The target is an SRPBCC domain-containing protein from Bacteroidota.

Target sequence: MKKRPAKERVMMEFYLNSSPNALYDLLSTPSGFSEWYCQDVDVRGDQYTFIWDGEREATTMIGRKLGEVIRFRRNDDDDPEAFFEFRVRIDAMTNEVCLVVTDHAWPDEVEETRNLWTSQIETLSRVLGA

Starting nanobody, numbered sequentially along the chain: QVQLVESGGGLVQPGGSLRLSCAASGSISGLTAMGWYRQAPGKQRELVAHIIGDNLRIYADSVKGRFTISRDNAKNTVYLQMNSLKPEDTAVYYCNEQEFVTDPRGRQVLSDYQSWGQGTQVTVSS

In silico complex, binder last:
Amino acid sequence: MKKRPAKERVMMEFYLNSSPNALYDLLSTPSGFSEWYCQDVDVRGDQYTFIWDGEREATTMIGRKLGEVIRFRRNDDDDPEAFFEFRVRIDAMTNEVCLVVTDHAWPDEVEETRNLWTSQIETLSRVLGA
Amino acid sequence: QVQLVESGGGLVQPGGSLRLSCAASGSISGLTAMGWYRQAPGKQRELVAHIIGDNLRIYADSVKGRFTISRDNAKNTVYLQMNSLKPEDTAVYYCNEQEFVTDPRGRQVLSDYQSWGQGTQVTVSS
């Protein structure tokens, strides 16, 4: 049996003009996600279903630290080590707010994954500037 | 077609500063990603910084805290402020433009198509 290669960790750092609290709220609440990531979110306990035009992404919130990080696993992911995560940091050298997005992607999808997150975070950036 | 012209390069001592400019001919939309790449002799071209829209900025690890990217839409110009320069920053710096395209899910994603300037030399030497 041929095993699928493991997904690669994809880590992206985005610098934004925002308070850390405003940023974390948009990254961690159903109403926040609906402003930038998706059209709607159905939450039942730790089960988060993100919804776009009839498309659904079923995930499990597998960890968080309030004000700092939230991590999700896609429920249908074949790679048991895969997750995606939003982490808010203050850059020690510039005192700027930094959003760190971590995801996992098959090797041939890494660049597409980077591009998709960049587009989504650009939308988040516009919401923060409103 | 966007055409890009870099300026502001030169010779500077370690610890010094330079400000690179990239003037674009034609309209730069708010959805266009603009950036700076550099290529040192014998090395591959590497990303230095991107700015997407007016606010979202991405930096290479080697320049974080020292370089700042910004844009002035009224002048169709993107800037790279380079502080605390080191000899390893020596390279030809290229301005880059990359457009968004729509993926099958209807989301805007960065395309593989890019426009490049001709480059400006930065040399950091005692």
């Amino acid at each position: 049996m041929k095993k699928r290669p493991a997904k690669e960790r994809v880590m992206m750092e985005f610098y934004l003009n925002s308070s850390p609290n405003a940023l974390y709220d948009l990254l961690s609440t159903p109403s926040g996600f609906s402003e930038w990531y998706c059209q709607d979110v159905d939450v039942r306990g730790d089960q988060y279903t993100f919804i776009w035009d009839g498309e659904r992404e079923a995930t499990t919130m597998i960890g968080r630290k309030l004000g700092e990080v939230i991590r999700f696993r896609r429920n249908d992911d074949d790679d048991p080590e895969a997750f995606f995560e939003f982490r808010v940091r203050i850059d020690a050298m510039t005192n700027e707010v930094c959003l760190v997005v971590t995801d996992h992607a098959w090797p041939d999808e890494v660049e597409e994954t980077r591009n998709l997150w960049t587009s989504q975070i650009e939308t988040l950036s516009r919401v923060l500037g409103a | 077609q966007v055409q890009l012209v870099e300026s502001g390069g030169g010779l500077v001592q370690p610890g010094g500063s330079l400000r690179l400019s990239c003037a674009a001919s034609g309209s730069i939309s708010g959805l266009t990603a603009m950036g700076w790449y550099r290529q040192a002799p014998g090395k591959q071209r590497e990303l230095v910084a991107h700015i997407i829209g007016d606010n979202l900025r991405i930096y290479a690890d080697s320049v974080k805290g020292r370089f700042t990217i910004s844009r002035d839409n009224a002048k169709n110009t993107v800037y790279l402020q380079m502080n605390s320069l080191k000899p390893e920053d020596t390279a030809v710096y290229y301005c880059n433009e990359q457009e968004f395209v729509t993926d099958p899910r209807g989301r805007q994603v960065l395309s593989d198509y890019q426009s490049w300037g001709q480059g400006t030399q930065v040399t950091v030497s005692s």

All structures and binding effects described here come from computation rather than measurement.

## Step 1: position 56

What does L56->W do in the binder's CDR2?

Prediction: It greatly impairs binding. L56 nestles against target F14, L16, I121 and E122, whereas the tryptophan variant has no reliable binding pose. This largely hydrophobic site probably lacks room for the bigger ring, and leucine stays.

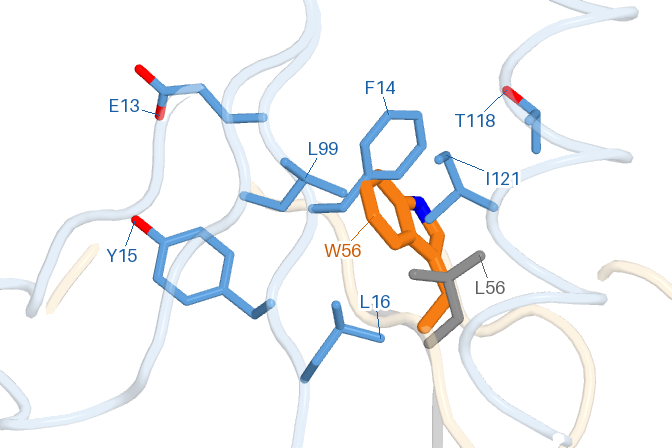
L56->W overlaid on the parent's pose near target F14, L16 and I121, with the old side chain gray, the new one orange and target residues blue. Dashes in these pictures mark polar contacts in a single prediction; only those that persist from model to model count as bonds in the text.

## Step 2: position 108

How does the binder respond to Q108->R in CDR3?

Prediction: It binds more tightly. Arginine keeps the backbone hydrogen bond to target S119 and adds a salt bridge to target E122. That attraction seems to outweigh the nearby positive charge of target R126. This variant becomes the parent sequence.

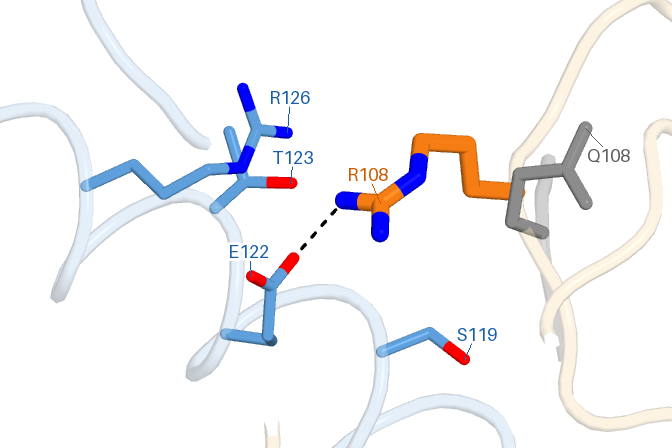
Q108->R with target S119, E122, T123 and R126.

## Step 3: position 33

Does A33->R in the binder's CDR1 make a difference?

Prediction: Binding is essentially unchanged. Neither alanine nor arginine holds a contact with the target. Binder L31 now touches target E122 and binder L110 touches target N115, but with no net benefit, and the swap is dropped.

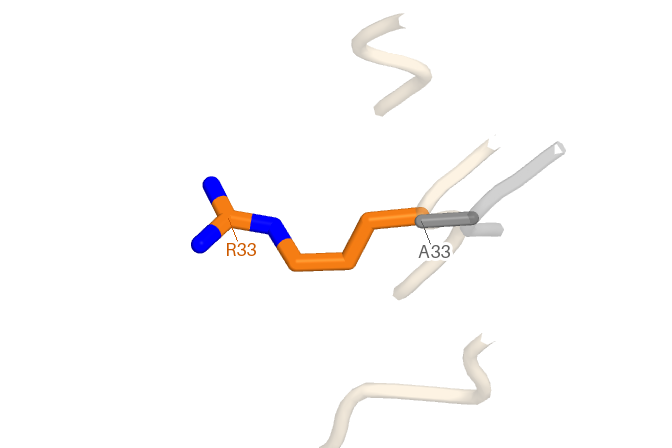
A33->R, with no target residue close enough to draw.

## Step 4: position 113

What comes of Y113->E in the binder's CDR3?

Prediction: The effect is about neutral. Neither side chain engages the target, which may be why trading an aromatic ring for a negative charge matters so little. The parent sequence keeps tyrosine.

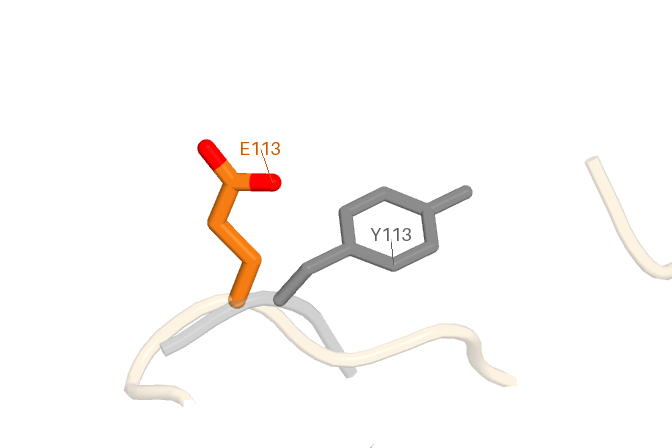
Y113->E, with no target residue in range.

## Step 5: positions 55 and 105

How does the binder fare with N55->G in CDR2 and R105->P in CDR3?

Prediction: The pair impairs binding. N55 rests against target N17 and hydrogen-bonds to target S125, while glycine only grazes target Y15 and N17. Proline gives up the salt bridge from R105 to target E55. Either lost polar contact could be responsible, as could altered loop flexibility. Neither swap is kept.

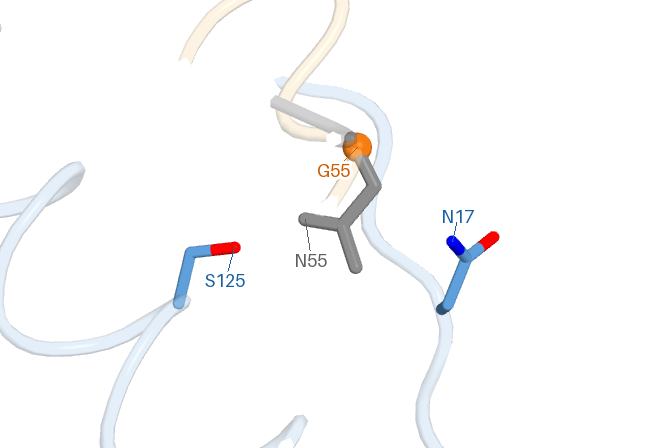
N55->G with target N17 and S125.

## Step 6: position 114

What is the effect of Q114->G in the binder's CDR3?

Prediction: The effect on binding is negative. Neither residue has a lasting contact with the target, so the contacts do not explain it. Glycine may loosen the base of the loop. Glutamine remains.

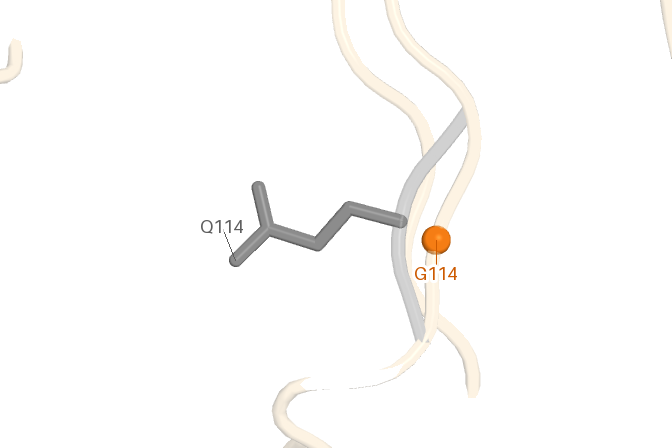
Q114->G, with no target residue nearby to show.

## Step 7: position 58

What happens with I58->W in the binder's CDR2?

Prediction: The variant is a much poorer binder. I58 lies against F14 on a target strand, and with tryptophan the complex cannot be modelled with confidence. As at position 56, a compact aliphatic side chain appears to fit where a bulky ring does not. The swap is discarded.

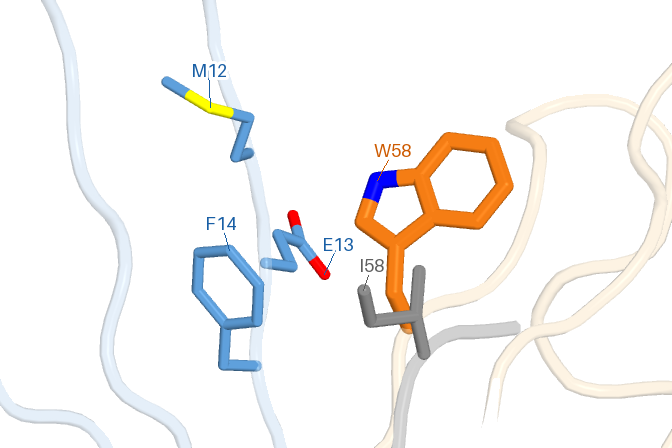
I58->W with target M12, E13 and F14.

## Step 8: positions 98 and 103

What follows from Q98->N together with D103->N in the binder's CDR3?

Prediction: Binding is far weaker. Neither original residue steadily touches the target, yet the variant has no dependable pose. Shortening one side chain or neutralizing the other might disturb the loop's shape, but their effects cannot be separated. The parent sequence stands.

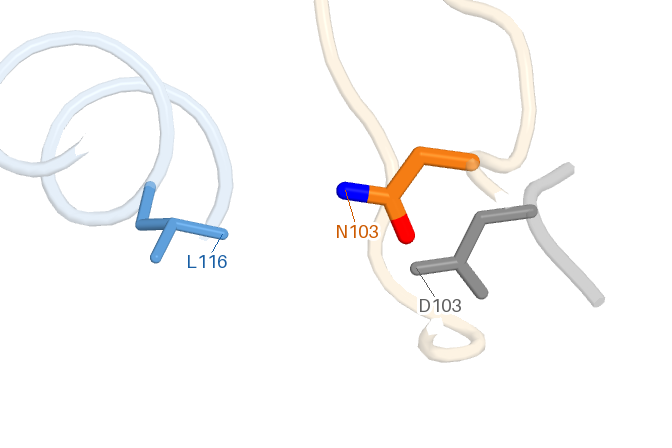
D103->N with target L116.

## Step 9: position 57

How does R57->L in the binder's CDR2 affect the complex?

Prediction: It severely impairs binding. R57 pairs backbone to backbone with target Y15 and leans against that residue, while also hydrogen-bonding to target N17 and forming a salt bridge with target E96. Leucine can supply neither polar side-chain interaction, a likely reason why no convincing pose emerges. Arginine is retained.

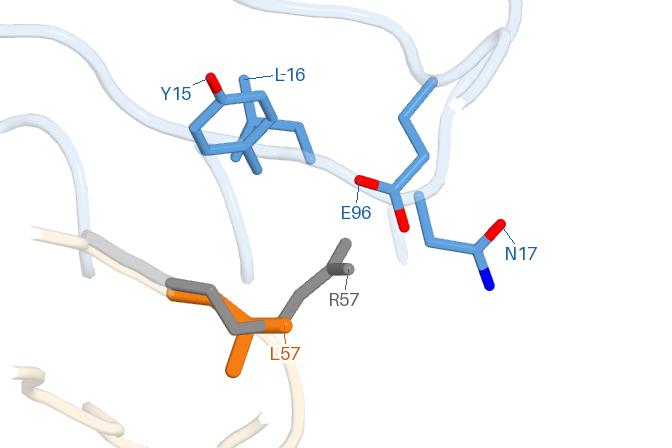
R57->L with target Y15, L16, N17 and E96.

## Step 10: positions 28 and 33

What do I28->T and A33->M do together in the binder's CDR1?

Prediction: They improve binding. Neither position contacts the target steadily, before or after. Binder L31 gains contact with target E122 and binder L110 with target N115, while binder F100 leaves E122. The same gains came with A33->R to no benefit, so they are not a sufficient explanation. The effect may be indirect, and neither swap can be credited alone. Both enter the parent sequence.

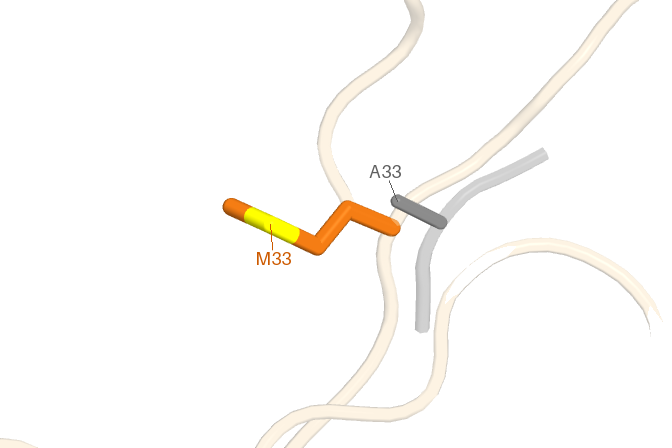
A33->M, with no target residue within drawing distance.

## Step 11: positions 57 and 108

What if the binder takes R57->L in CDR2 along with R108->H in CDR3?

Prediction: It binds much more weakly. L57 keeps the backbone pairing and packing with target Y15 but loses the links to target N17 and E96. H108 replaces the salt bridge to target E122 with hydrogen bonds and packing to E122 and R126. Elsewhere, binder I52 loses touch with target T118 and E122. Since R57->L was damaging alone, it probably accounts for much of the drop, leaving histidine's own effect unknown. Neither swap carries forward.

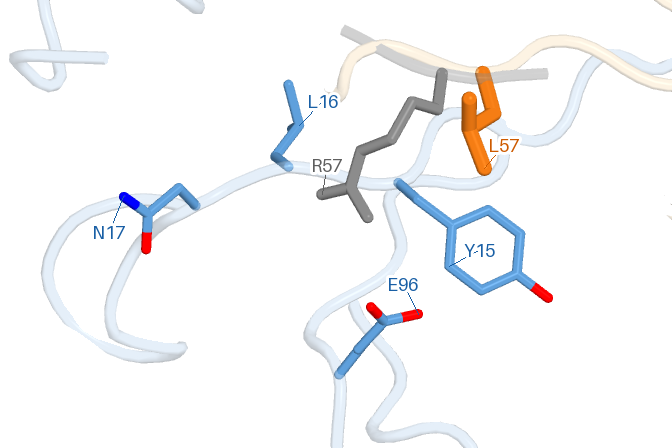
R57->L beside target Y15, L16, N17 and E96.

## Step 12: position 57

What does the binder's R57->T swap bring?

Prediction: The effect is strongly negative, and the variant has no well-defined pose. Threonine is polar, but it is uncharged and probably too short to reach target N17 and E96. Together with the leucine results, this suggests that the site needs arginine's length and charge. R57 stays.

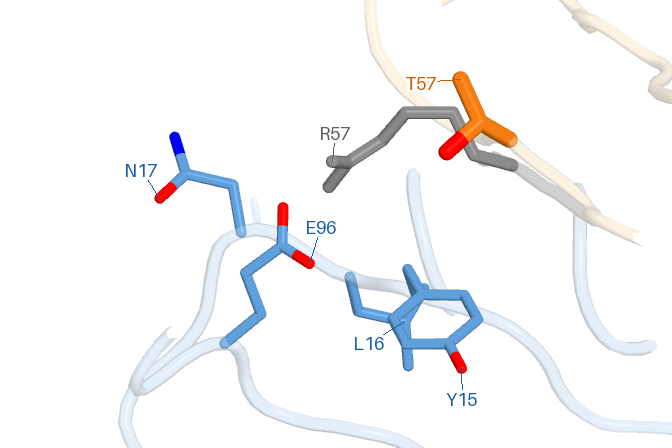
R57->T with target Y15, L16, N17 and E96.

## Step 13: position 108

How does R108->P in CDR3 change the binder?

Prediction: The variant is a better binder. Proline gives up the salt bridge to target E122 and instead sits against L116 and S119 on the target helix. Binder F100 loses contact with target S119, and binder L110 with target N115. A close fit from the ring, perhaps with a stiffer loop, appears to be worth more than the charge pair. This becomes the parent sequence.

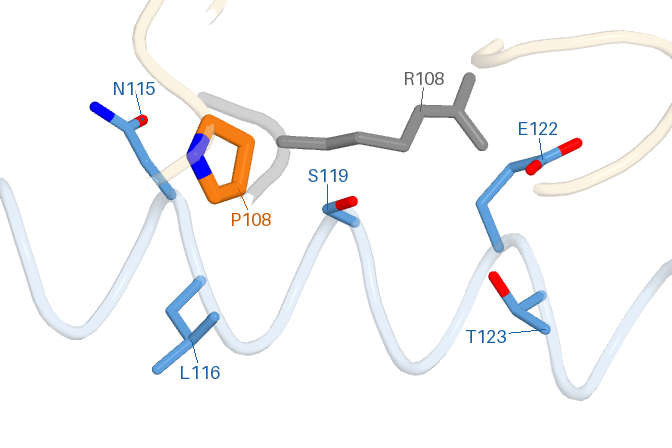
R108->P with target N115, L116, S119, E122 and T123.

## Step 14: positions 108 and 113

What results from combining P108->R and Y113->E in the binder's CDR3?

Prediction: Binding weakens. Arginine regains the salt bridge to target E122, but sits near the like-charged target R126 and lacks proline's fit against L116 and S119. Binder R107 also stops packing against target E112. Position 113 still makes no steady contact, and Y113->E was neutral earlier, so losing proline is the likelier cause. Both swaps are set aside.

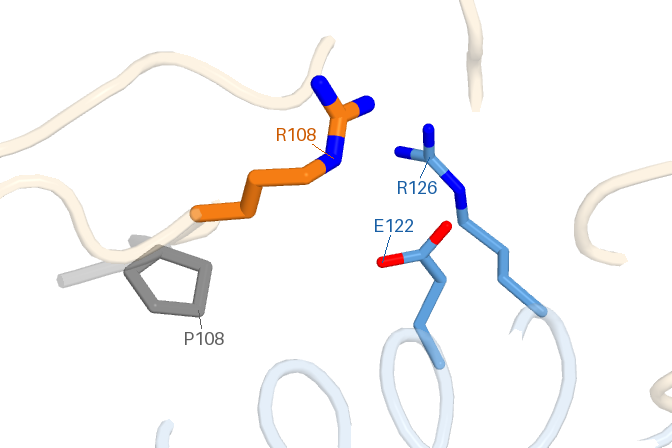
P108->R near target E122 and R126, with the old binder overlaid on the new pose.

## Step 15: position 108

Where does P108->Q leave the binder?

Prediction: It is a poorer binder. Glutamine, the starting residue here, only brushes target L116 and S119. Binder F100 shifts from target T118 to S119, and binder R107 again loses its packing against target E112. This supports the idea that proline both fits the helix and positions its neighbors, and it is kept.

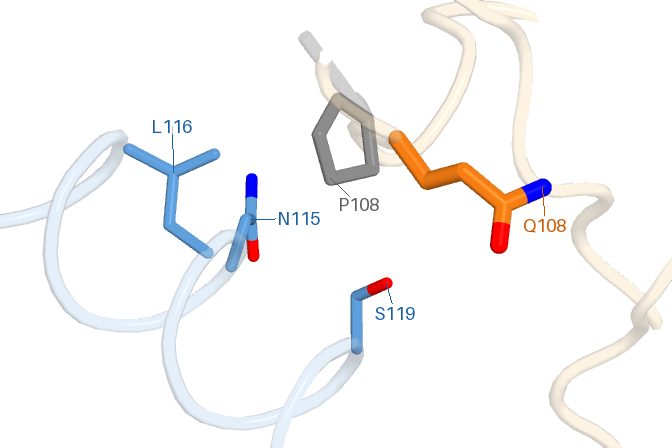
P108->Q with target N115, L116 and S119.

## What this target wants

The best design overall comes from step 13. It carries I28->T, A33->M and Q108->P, and is predicted to bind far more tightly than the starting nanobody.

Final sequence: QVQLVESGGGLVQPGGSLRLSCAASGSTSGLTMMGWYRQAPGKQRELVAHIIGDNLRIYADSVKGRFTISRDNAKNTVYLQMNSLKPEDTAVYYCNEQEFVTDPRGRPVLSDYQSWGQGTQVTVSS

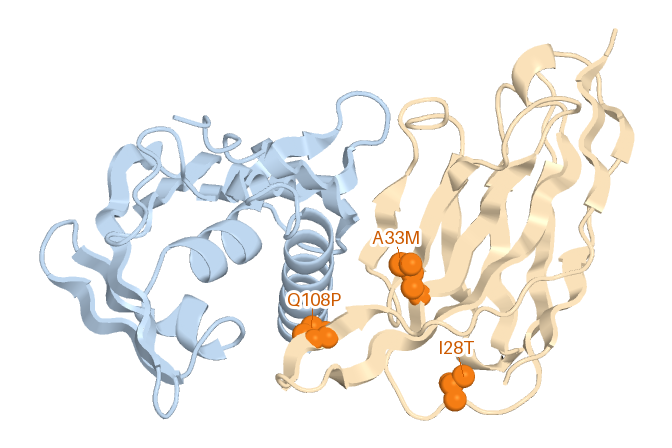
The whole final complex, with the target pale blue, the binder pale orange and the side chains that differ from the start as orange spheres.

The predictions favor a CDR2 that pairs with the target's strand at Y15. Binder position 57 wants arginine, long and positive, to reach target N17 and E96. Positions 56 and 58 suit aliphatic side chains of modest size, with leucine between target F14, L16 and I121, and isoleucine against F14. Binder N55 adds a hydrogen bond to target S125, though it was never changed alone. Binder Y59 against target Y15, and binder K64 paired with target E13, contribute contacts that went untested.

Along the target helix, the predictions favor proline at binder position 108, against target L116 and S119, ahead of arginine and then glutamine. Binder L31, I52 and F100 also pack along this helix, while binder R105 and R107 form salt bridges with target E112. In CDR1, T28 and M33 are favored as a pair despite making no steady contact.

The modelled results argue against tryptophan at 56 or 58, leucine or threonine at 57, and glycine at 114, as well as the pairs N55->G with R105->P and Q98->N with D103->N. Even residues that do not touch the target can matter to predicted binding.